# Reshaping a minibinder against an IS200-like transposase domain

The target was a transposase IS200-like domain-containing protein from Planctomycetia, with this sequence: MNDSPLGLFITWTVYGTFLPGDARHWRHRIGGEQPSSAGLQRWHQERLVHPVILLDNKMRQLASDSIAEMTDFRDWTIWNIQARTNHVHVVVSAPGYAPALVRDQMKAQATRGLRRSFPVFVDRPVWTTKGDIQFLDTEADIETCVRYLSEAQDRKGRDQ

The starting design was a 64-residue minibinder: MEELREELFEDEEEYQLLYSLYNFYKLNGGSFEEAKDEFNEMRREASGEPASRESVERLKRILA

In silico complex, binder last:
């Protein structure tokens, strides 16, 4: 018997980059800020086996479309999907699937889509090895999470 | 299974990986070896590492 949470808030990042701090605090407003580790990031990037390849607009759209196509095939519900320059956010319901399997299948599908159109991704990692997963236990949790992500996106668009 | 989980999978990340493999196997049918091979290919595409031979053998013993 597989028990699944009602929804999952999943975030993963592009190879060679770090998770955004905002994704970890969507439920709470924190007066203090997460420490920046610019020195650690520079040290890490200098030791990478492959160069960092960030997502441009076409890559972001393709990643999102590839994920949505796979989730439609599996009859999963996507509540929100945002592919950004260095990370992807997905709020999804996938009953009966292990949460890490959901994350990895979406990452793999985005990789397949990206590699078909952008050969630069062939024979090298696209993403980091892991990805954050937060459980959403109620419909209200899902709604709040989606609203938070939508408000953050709107703020960024208005300020740019 | 929970008691064995606590004794055999002290690494939560390893436990989650093997639970994902088990779930994948039950959802997709076929032999365990076929499911394992497909799971590991998916993991590689997700920029993760395949399940180690040792971890797979531990899961097989638990499922037996």
């Amino acid at each position: 018997m597989n028990d699944s949470p009602l929804g999952l808030f999943i975030t993963w990042t592009v190879y060679g980059t770090f998770l955004p701090g905002d994704a970890r605090h969507w439920r709470h407003r924190i007066g203090g800020e997460q420490p920046s580790s610019a020195g650690l990031q520079r040290w890490h990037q200098e030791r990478l086996v492959h160069p960092v390849i960030l997502l441009d607009n076409k890559m972001r759209q393709l990643a999102s479309d590839s994920i949505a196509e796979m989730t439609d095939f599996r009859d999963w519900t996507i509540w929100n999907i945002q592919a950004r320059t260095n990370h992807v956010h997905v709020v999804v319901s996938a009953p009966g699937y292990a949460p890490a399997l959901v994350r990895d299948q979406m990452k793999a599908q985005a990789t397949r889509g990206l590699r078909r159109s952008f050969p630069v991704f062939v024979d090298r990692p696209v993403w980091t090895t892991k990805g954050d997963i937060q459980f959403l236990d109620t419909e209200a949790d899902i709604e709040t999470c989606v609203r938070y992500l939508s408000e953050a996106q709107d703020r960024k668009g208005r300020d740019q | 299974m929970e008691e064995l989980r606590e004794e055999l999978f002290e690494d939560e990340e390893e436990y989650q990986l093997l639970y994902s493999l088990y779930n994948f196997y039950k959802l997709n049918g076929g032999s365990f070896e076929e499911a394992k091979d497909e799971f590991n290919e998916m993991r590689r595409e997700a920029s993760g590492e395949p399940a180690s031979r040792e971890s797979v053998e531990r899961l097989k013993r638990i499922l037996a």

The site centered on a target helix bearing Leu101, Arg103, Asp104, Gln105, Lys107, Ala108, Thr111 and Arg112. One target loop, Gly96 to Ala98, led into that helix, and another, Pro125 to Lys130, lay alongside. The binder's first helix mainly faced the Gly96 loop and Leu101, while its second ran along the target helix and ended in a loop near target Trp127.

All structures and binding outcomes described here came from computation, and none from experiment. In each round, a script made mutations in the best design so far, called the template, and the variant was compared with it. Mutations were carried forward only when the variant became the new template.

## The binder's N-terminus and second helix

Round 1 made E6R near the binder's N-terminus, where the loop residue Glu6 had no lasting contact with the target. Computed binding went up, and the variant became the template. Arg6 made no lasting contact either, so contacts did not explain the gain. The charge reversal may have acted at a distance or within the binder.

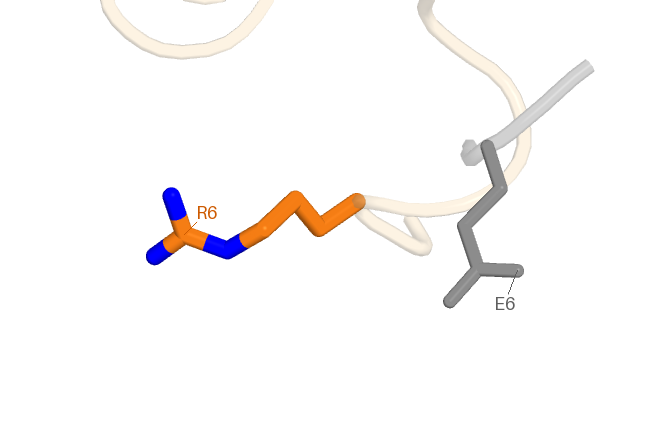
E6R with the old binder overlaid on the new pose, the old side chain in gray and the new in orange; target residues, blue in other close-ups, are too distant to appear. Throughout, dashed lines are the polar contacts of just the one model drawn; the discussion ignores those that don't recur across predictions.

Round 2 tried N28H+M42H. Binder Asn28 had hydrogen-bonded to target Arg74, and Met42, on the binder's second helix, had rested against target Asp104 and Gln105. The variant was expected to be a far weaker binder. It could not be placed reliably on the target, leaving its contacts unknown. A rigid, polar histidine ring may have fitted poorly where flexible methionine lay, although either mutation could have been responsible.

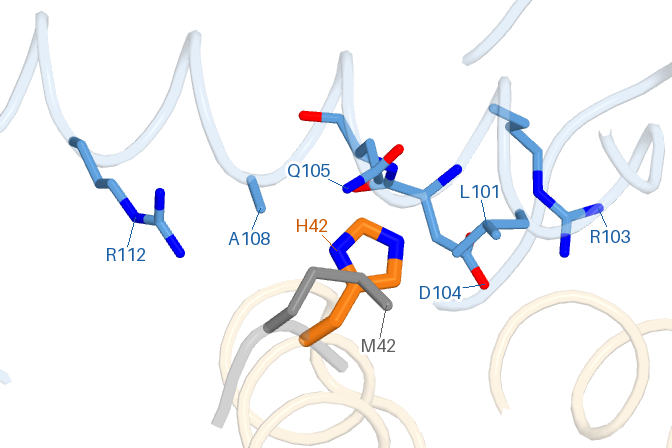
M42H, overlaid on the earlier pose, near target Leu101, Asp104, Gln105 and Ala108.

## The target's Gly96 loop and Asp104 surface

In round 3, N23Q lengthened a side chain on the binder's first helix by one methylene. Asn23 had hydrogen-bonded to the backbone of target Gly96 and Ala98 while nestling against Tyr97, Ala98 and Leu101. Computed binding went down sharply. Gln23 held no persistent contact, and binder Ser20 lost its packing against target Leu101. Since both residues carry an amide, the likely problem was reach: backbone partners have little freedom to follow a displaced hydrogen-bonding group.

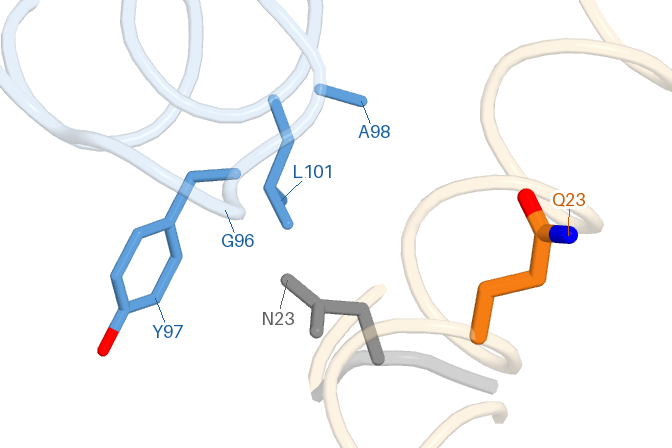
N23Q beside target Gly96, Tyr97, Ala98 and Leu101.

Round 4 combined Y19F+R43K. Binder Tyr19 had leaned on target Ala98, and binder Arg43 had formed a salt bridge with target Asp104, close to the like charge of Arg103. The pair was computed to be strongly unfavorable, and no dependable complex emerged. Lysine keeps the charge but lacks arginine's reach and forked hydrogen-bonding group, which may have mattered. The loss of the tyrosine hydroxyl was not tested separately.

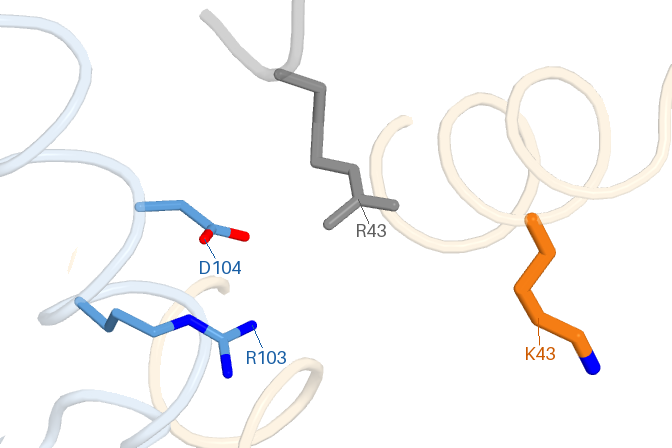
R43K, overlaid on the earlier pose, with target Arg103 and Asp104.

Round 5 put M42Q+E45A+A46P into the binder's second helix. Met42 had covered target Asp104 and Gln105. Binder Glu45 had lain against target Ala108 and Arg112, with a salt bridge to Arg112 and a backbone hydrogen bond to Thr111. Binder Ala46 had touched target Asp104 and Lys107, bonding to the latter through its backbone. Computed binding fell steeply, and the binder's position became uncertain. Removing the salt bridge and putting proline in a helix were both plausible causes.

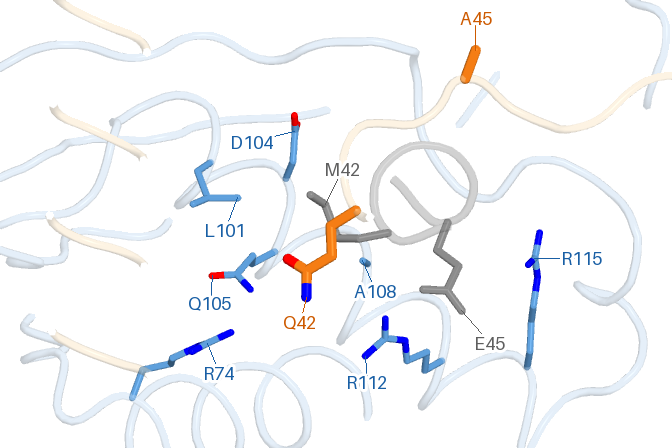
E45A and M42Q, overlaid on the earlier pose, near target Asp104, Gln105, Ala108 and Arg112.

Round 6 introduced Y19L+S20Y+R43L. Binder Tyr19 had contacted target Ala98, binder Ser20 had touched target Leu101 and hydrogen-bonded to its backbone, and binder Arg43 had paired with target Asp104. This was expected to be a much weaker binder, with no trustworthy placement. Leucine cannot form a salt bridge, and tyrosine may have been too large for the serine's space.

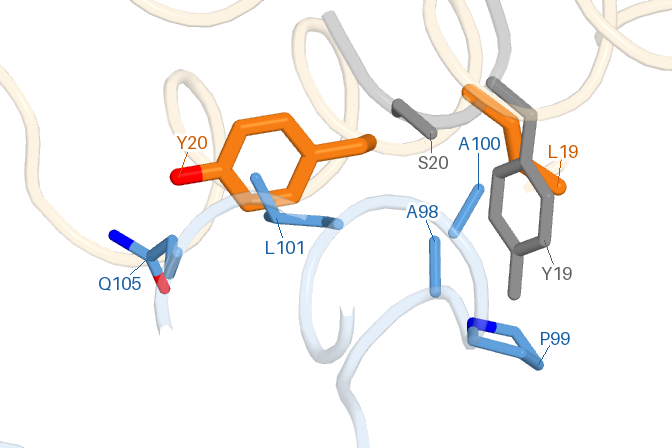
S20Y and Y19L, overlaid on the earlier pose, near target Ala98, Pro99, Ala100 and Leu101.

In round 7 the mutations were N23Y+F39L+M42D. Binder Asn23 had bonded to the target's Gly96 loop, binder Phe39 had only grazed target Leu101, and binder Met42 had lain over target Asp104 and Gln105. The set was computed to be highly unfavorable and gave no reliable binding mode. Tyrosine probably could not reproduce the asparagine's hydrogen bonds, and the new aspartate may have been repelled by target Asp104.

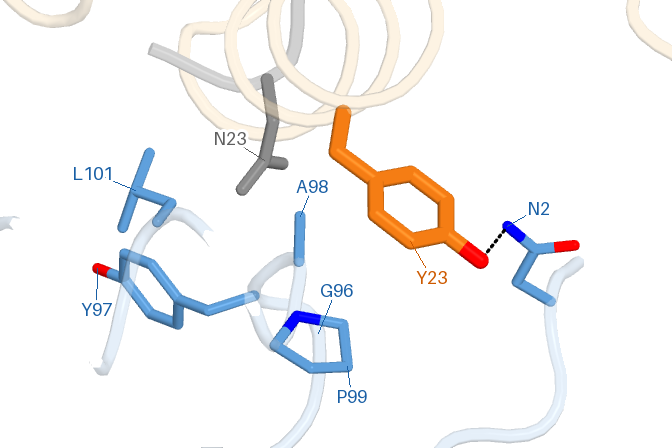
N23Y with target Gly96, Tyr97, Ala98 and Leu101.

Round 8 tested L27E+R43K+A46Q. On the binder's first helix, Leu27 had rested on target Tyr97. On its second, Arg43 had paired with target Asp104, and Ala46 had sat against target Asp104 and Lys107. Computed binding went far down, and new contacts could not be assigned. Glutamine may have crowded the target helix, though the charge at position 27 and the recurring R43K were also suspects.

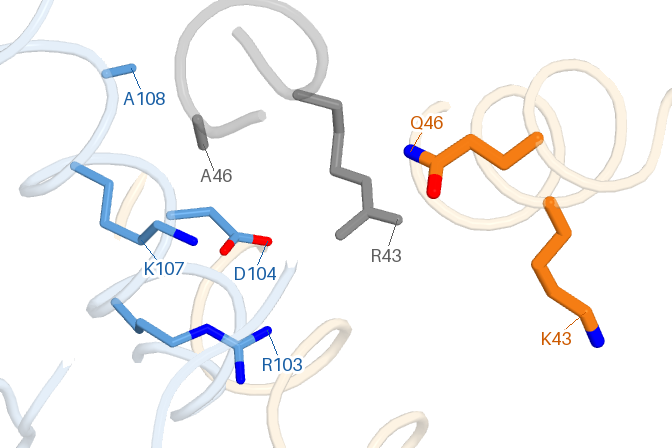
A46Q and R43K, overlaid on the earlier pose, near target Arg103, Asp104, Lys107 and Ala108.

Round 9 made E13K+N23R+R43A. Binder Glu13 and Arg43 had formed salt bridges with target Lys130 and Asp104, respectively, and binder Asn23 had bonded to the target's Gly96 loop. The result was expected to be a far weaker binder, and its placement was unresolved. The new side chains could sustain neither salt bridge, and arginine was probably too long for position 23, but these costs could not be separated.

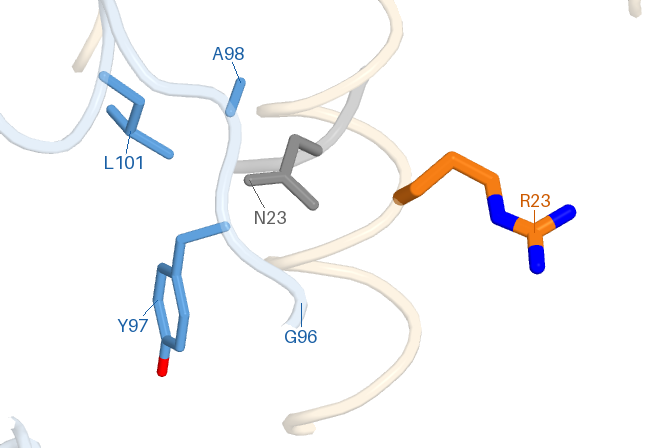
N23R, overlaid on the earlier pose, beside target Gly96, Tyr97, Ala98 and Leu101.

## Around target Tyr97, Ala98 and Leu101

Round 10 brought Y19Q+Y25W to the binder's first helix. Tyr19 had touched target Ala98, whereas Tyr25 had no regular partner on the target. The pair was computed to be favorable and joined E6R in the template. Neither new side chain kept a target contact, but binder Met1 now met target Ala98, binder Phe39 settled against target Leu101, and binder Ser47 gained a hydrogen bond to the backbone of target Val126. Removing the ring at position 19 may have made room for Met1, though neither mutation was tested alone.

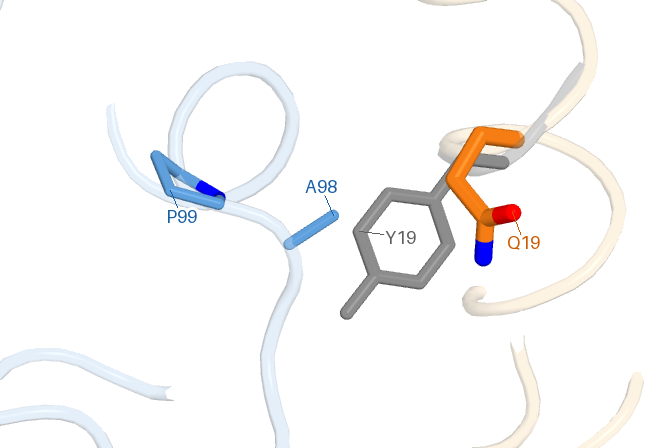
Y19Q near target Ala98 and Pro99.

Round 11 tried L27M+A46V. Binder Leu27 had contacted target Tyr97, and binder Ala46 had fitted against target Asp104 and Lys107. Computed binding dropped greatly, leaving no credible model of the complex. Valine is branched and less suited to helices than alanine. Together with the proline and glutamine variants, this suggested that position 46 needed a small, helix-friendly residue, although each came with other mutations.

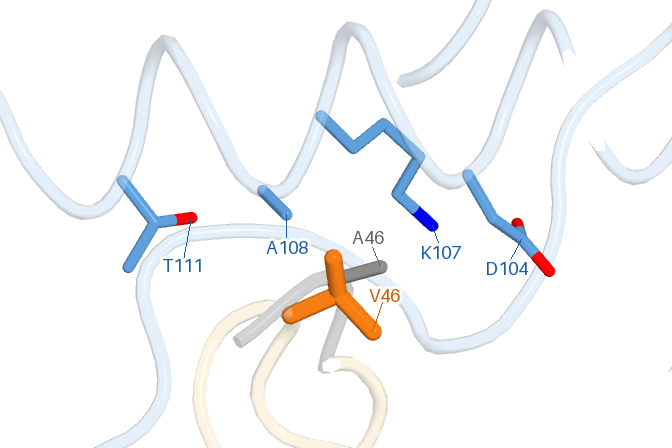
A46V with target Asp104, Lys107, Ala108 and Thr111.

In round 12, L27N alone replaced the binder leucine lying on target Tyr97. Computed binding was essentially unchanged, and the template kept Leu27. Asn27 still touched Tyr97, and binder Met42 picked up a contact with target Ala108. Position 27 apparently did not require a hydrophobic side chain, perhaps because a flat amide can also lie against an aromatic ring.

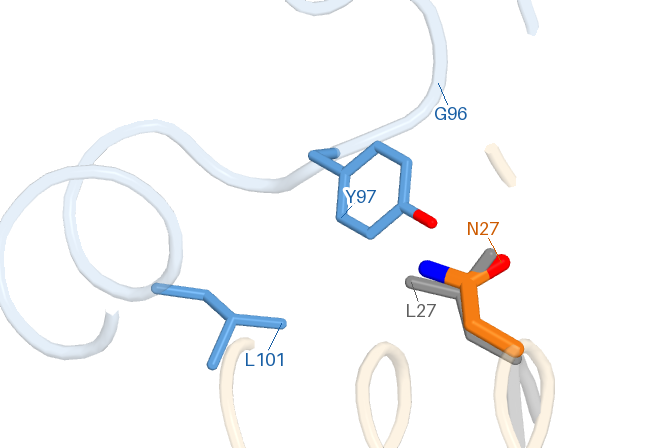
L27N beside target Gly96, Tyr97 and Leu101.

Round 13 combined M1L+S20I+F24E. Binder Met1 had rested on target Ala98, binder Ser20 had by now only brushed target Ala98, Ala100 and Leu101, and binder Phe24 had pressed against Leu101. The combination was computed to be very unfavorable, with no well-defined pose. Placing a carboxylate against that hydrophobic leucine was a likely cost, and the extra bulk at position 20 may have added to it.

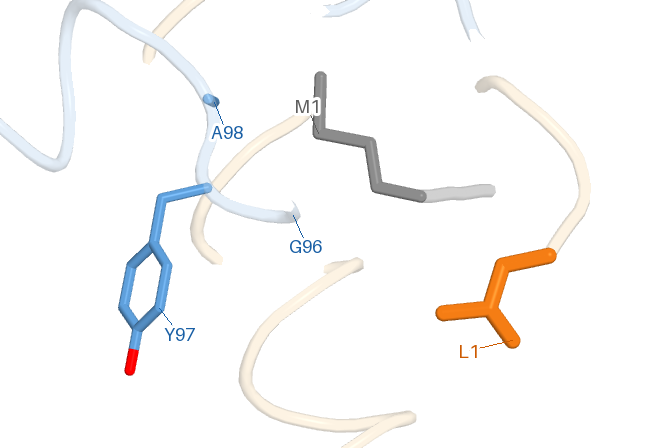
Binder M1L, overlaid on the earlier pose, near target Gly96, Tyr97 and Ala98.

## Target Lys130 and the loops flanking the helix

Round 14 made E13W on the binder's first helix, where Glu13 had formed a salt bridge with target Lys130. The variant was expected to be a much weaker binder. Trp13 found no stable partner, and binder Asn23 lost its packing against target Tyr97, although binder Met42 gained contact with target Leu101. This single mutation suggested that the charge pair mattered and that a large aromatic surface was no substitute.

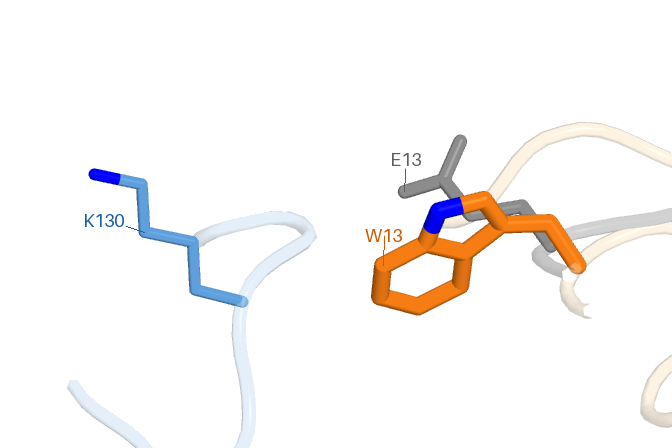
E13W with target Lys130.

Round 15 tested M1D, replacing the binder's first residue, which had lain against target Ala98. Computed binding went down by a wide margin. Asp1 did not stay in contact with the target, and binder Ser47 lost its hydrogen bond to target Val126. A short, charged side chain probably preferred water to the alanine's nonpolar surface, and the change at Ser47 hinted that the binder's seating had shifted.

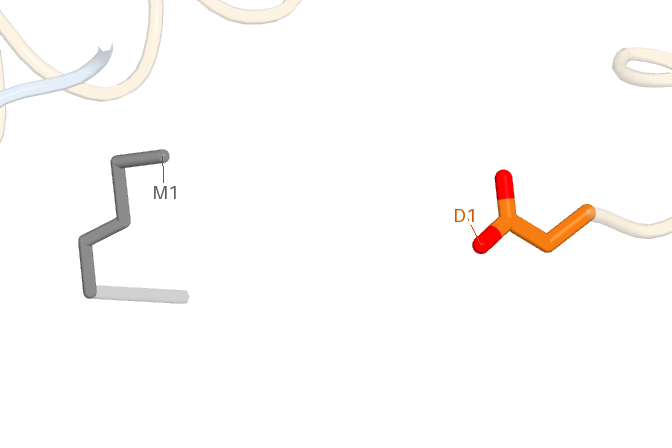
Binder M1D, with the old binder overlaid on the new pose and no target residue near enough to draw.

Round 16 introduced L27F+R43K+G48M. Binder Leu27 had touched target Tyr97, binder Arg43 had paired with target Asp104, and the binder's loop residue Gly48 had skimmed target Thr129. The set was computed to be strongly unfavorable. The binder adopted a different pose, with Phe27 against target Glu33, Gln34 and Pro35, Lys43 faintly touching target Trp43, and Met48 grazing target Val49. The mutations had probably spoiled the original fit, but their separate effects were unknown.

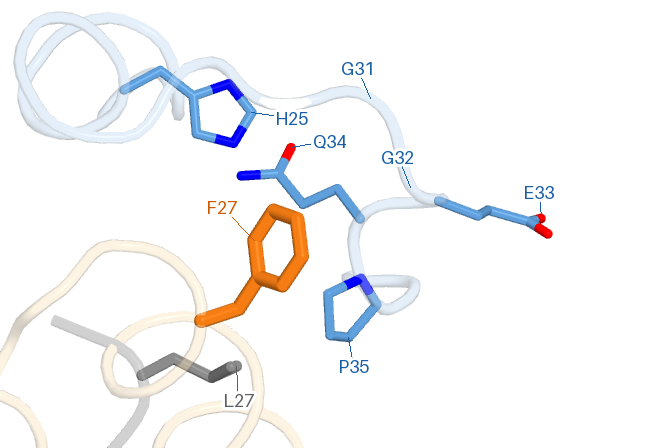
L27F, with the old binder overlaid on the new pose, near target Glu33, Gln34 and Pro35.

In round 17 the mutations were E13D+L27I+A51V. Binder Glu13 had paired with target Lys130, binder Leu27 had leaned on target Tyr97, and Ala51, in a binder loop, had no sustained target contact. This was expected to be a stronger binder, and it became the template. Asp13 kept the salt bridge, Ile27 stayed on Tyr97, and Val51 remained without a partner. The shorter acid or the differently branched isoleucine may have refined the fit, but the unchanged contacts did not reveal the cause.

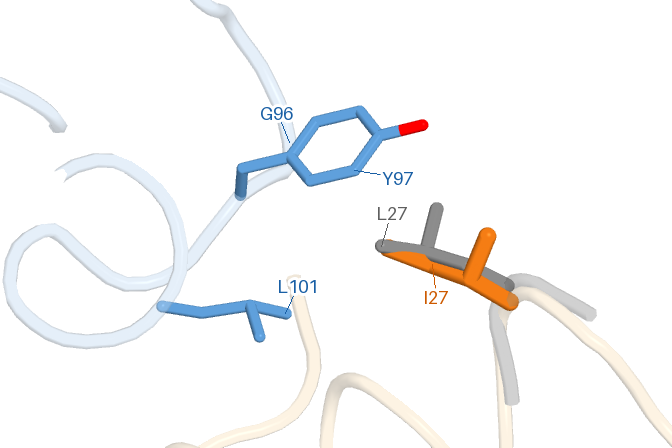
L27I beside target Gly96, Tyr97 and Leu101.

Round 18 tried S20T+I27V. In this template, binder Ser20 had touched target Leu101 and hydrogen-bonded to its backbone, while binder Ile27 had rested on target Tyr97. Computed binding went down, and the template was retained. Thr20 contacted target Ala100 and Leu101 without the hydrogen bond, and Val27 still reached Tyr97. Binder Met42 gained contact with Leu101, but binder Asn23 and Phe39 lost theirs, and the salt bridge from binder Asp13 to target Lys130 disappeared. Threonine's added methyl may have nudged the first helix, although valine could also have contributed.

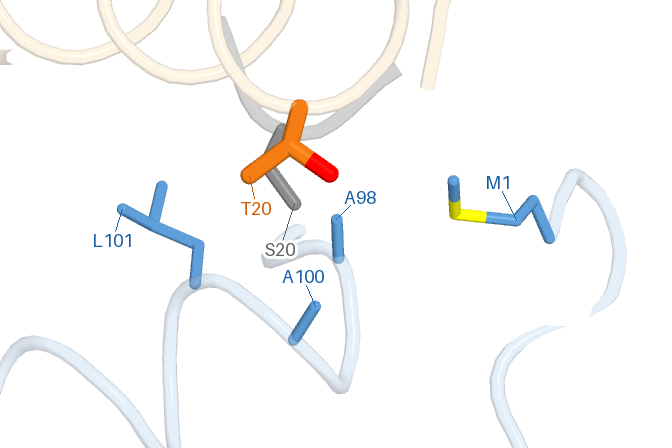
S20T near the target's Met1, Ala98, Ala100 and Leu101.

## The whole interface

The best design came from round 17 and carried E6R+E13D+Y19Q+Y25W+L27I+A51V. It was expected to be a far stronger binder than the starting design, and its interface was predicted with confidence.

Its sequence was: MEELRRELFEDEDEYQLLQSLYNFWKINGGSFEEAKDEFNEMRREASGEPVSRESVERLKRILA

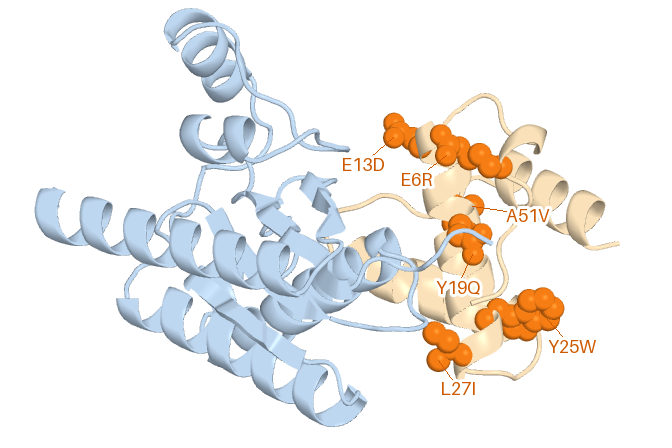
The final complex, with the target in pale blue, the binder in pale orange and side chains that differ from the start as orange spheres.

On the binder's first helix, the predictions favored asparagine at position 23 to bond with the backbone of target Gly96 and Ala98, and an acidic residue at 13 to meet target Lys130. At the binder's N-terminus, they favored methionine over aspartate against target Ala98. These preferences had the clearest support, since each was probed by a single mutation. Binder position 27 was more permissive, accepting leucine, isoleucine or asparagine against target Tyr97.

Less direct evidence, from combined mutations, favored a small serine at binder position 20 and phenylalanines at 24 and 39 around target Leu101. Along the binder's second helix, the preferred designs kept flexible Met42 over target Asp104 and Gln105, Arg43 paired with target Asp104, Glu45 paired with target Arg112, and compact Ala46 beside target Lys107. Binder Ser47, never mutated, bonded to the backbone of target Val126 and Trp127.

The predictions disfavored longer side chains at binder position 23 and loss of the acid at 13. They also went against variants that added bulk at 20 or 46, put negative charge at 1, 24 or 42, or replaced Arg43, even with lysine. Overall, they favored preserving the closely fitted center while making conservative changes at its edges and larger ones at positions with little target contact.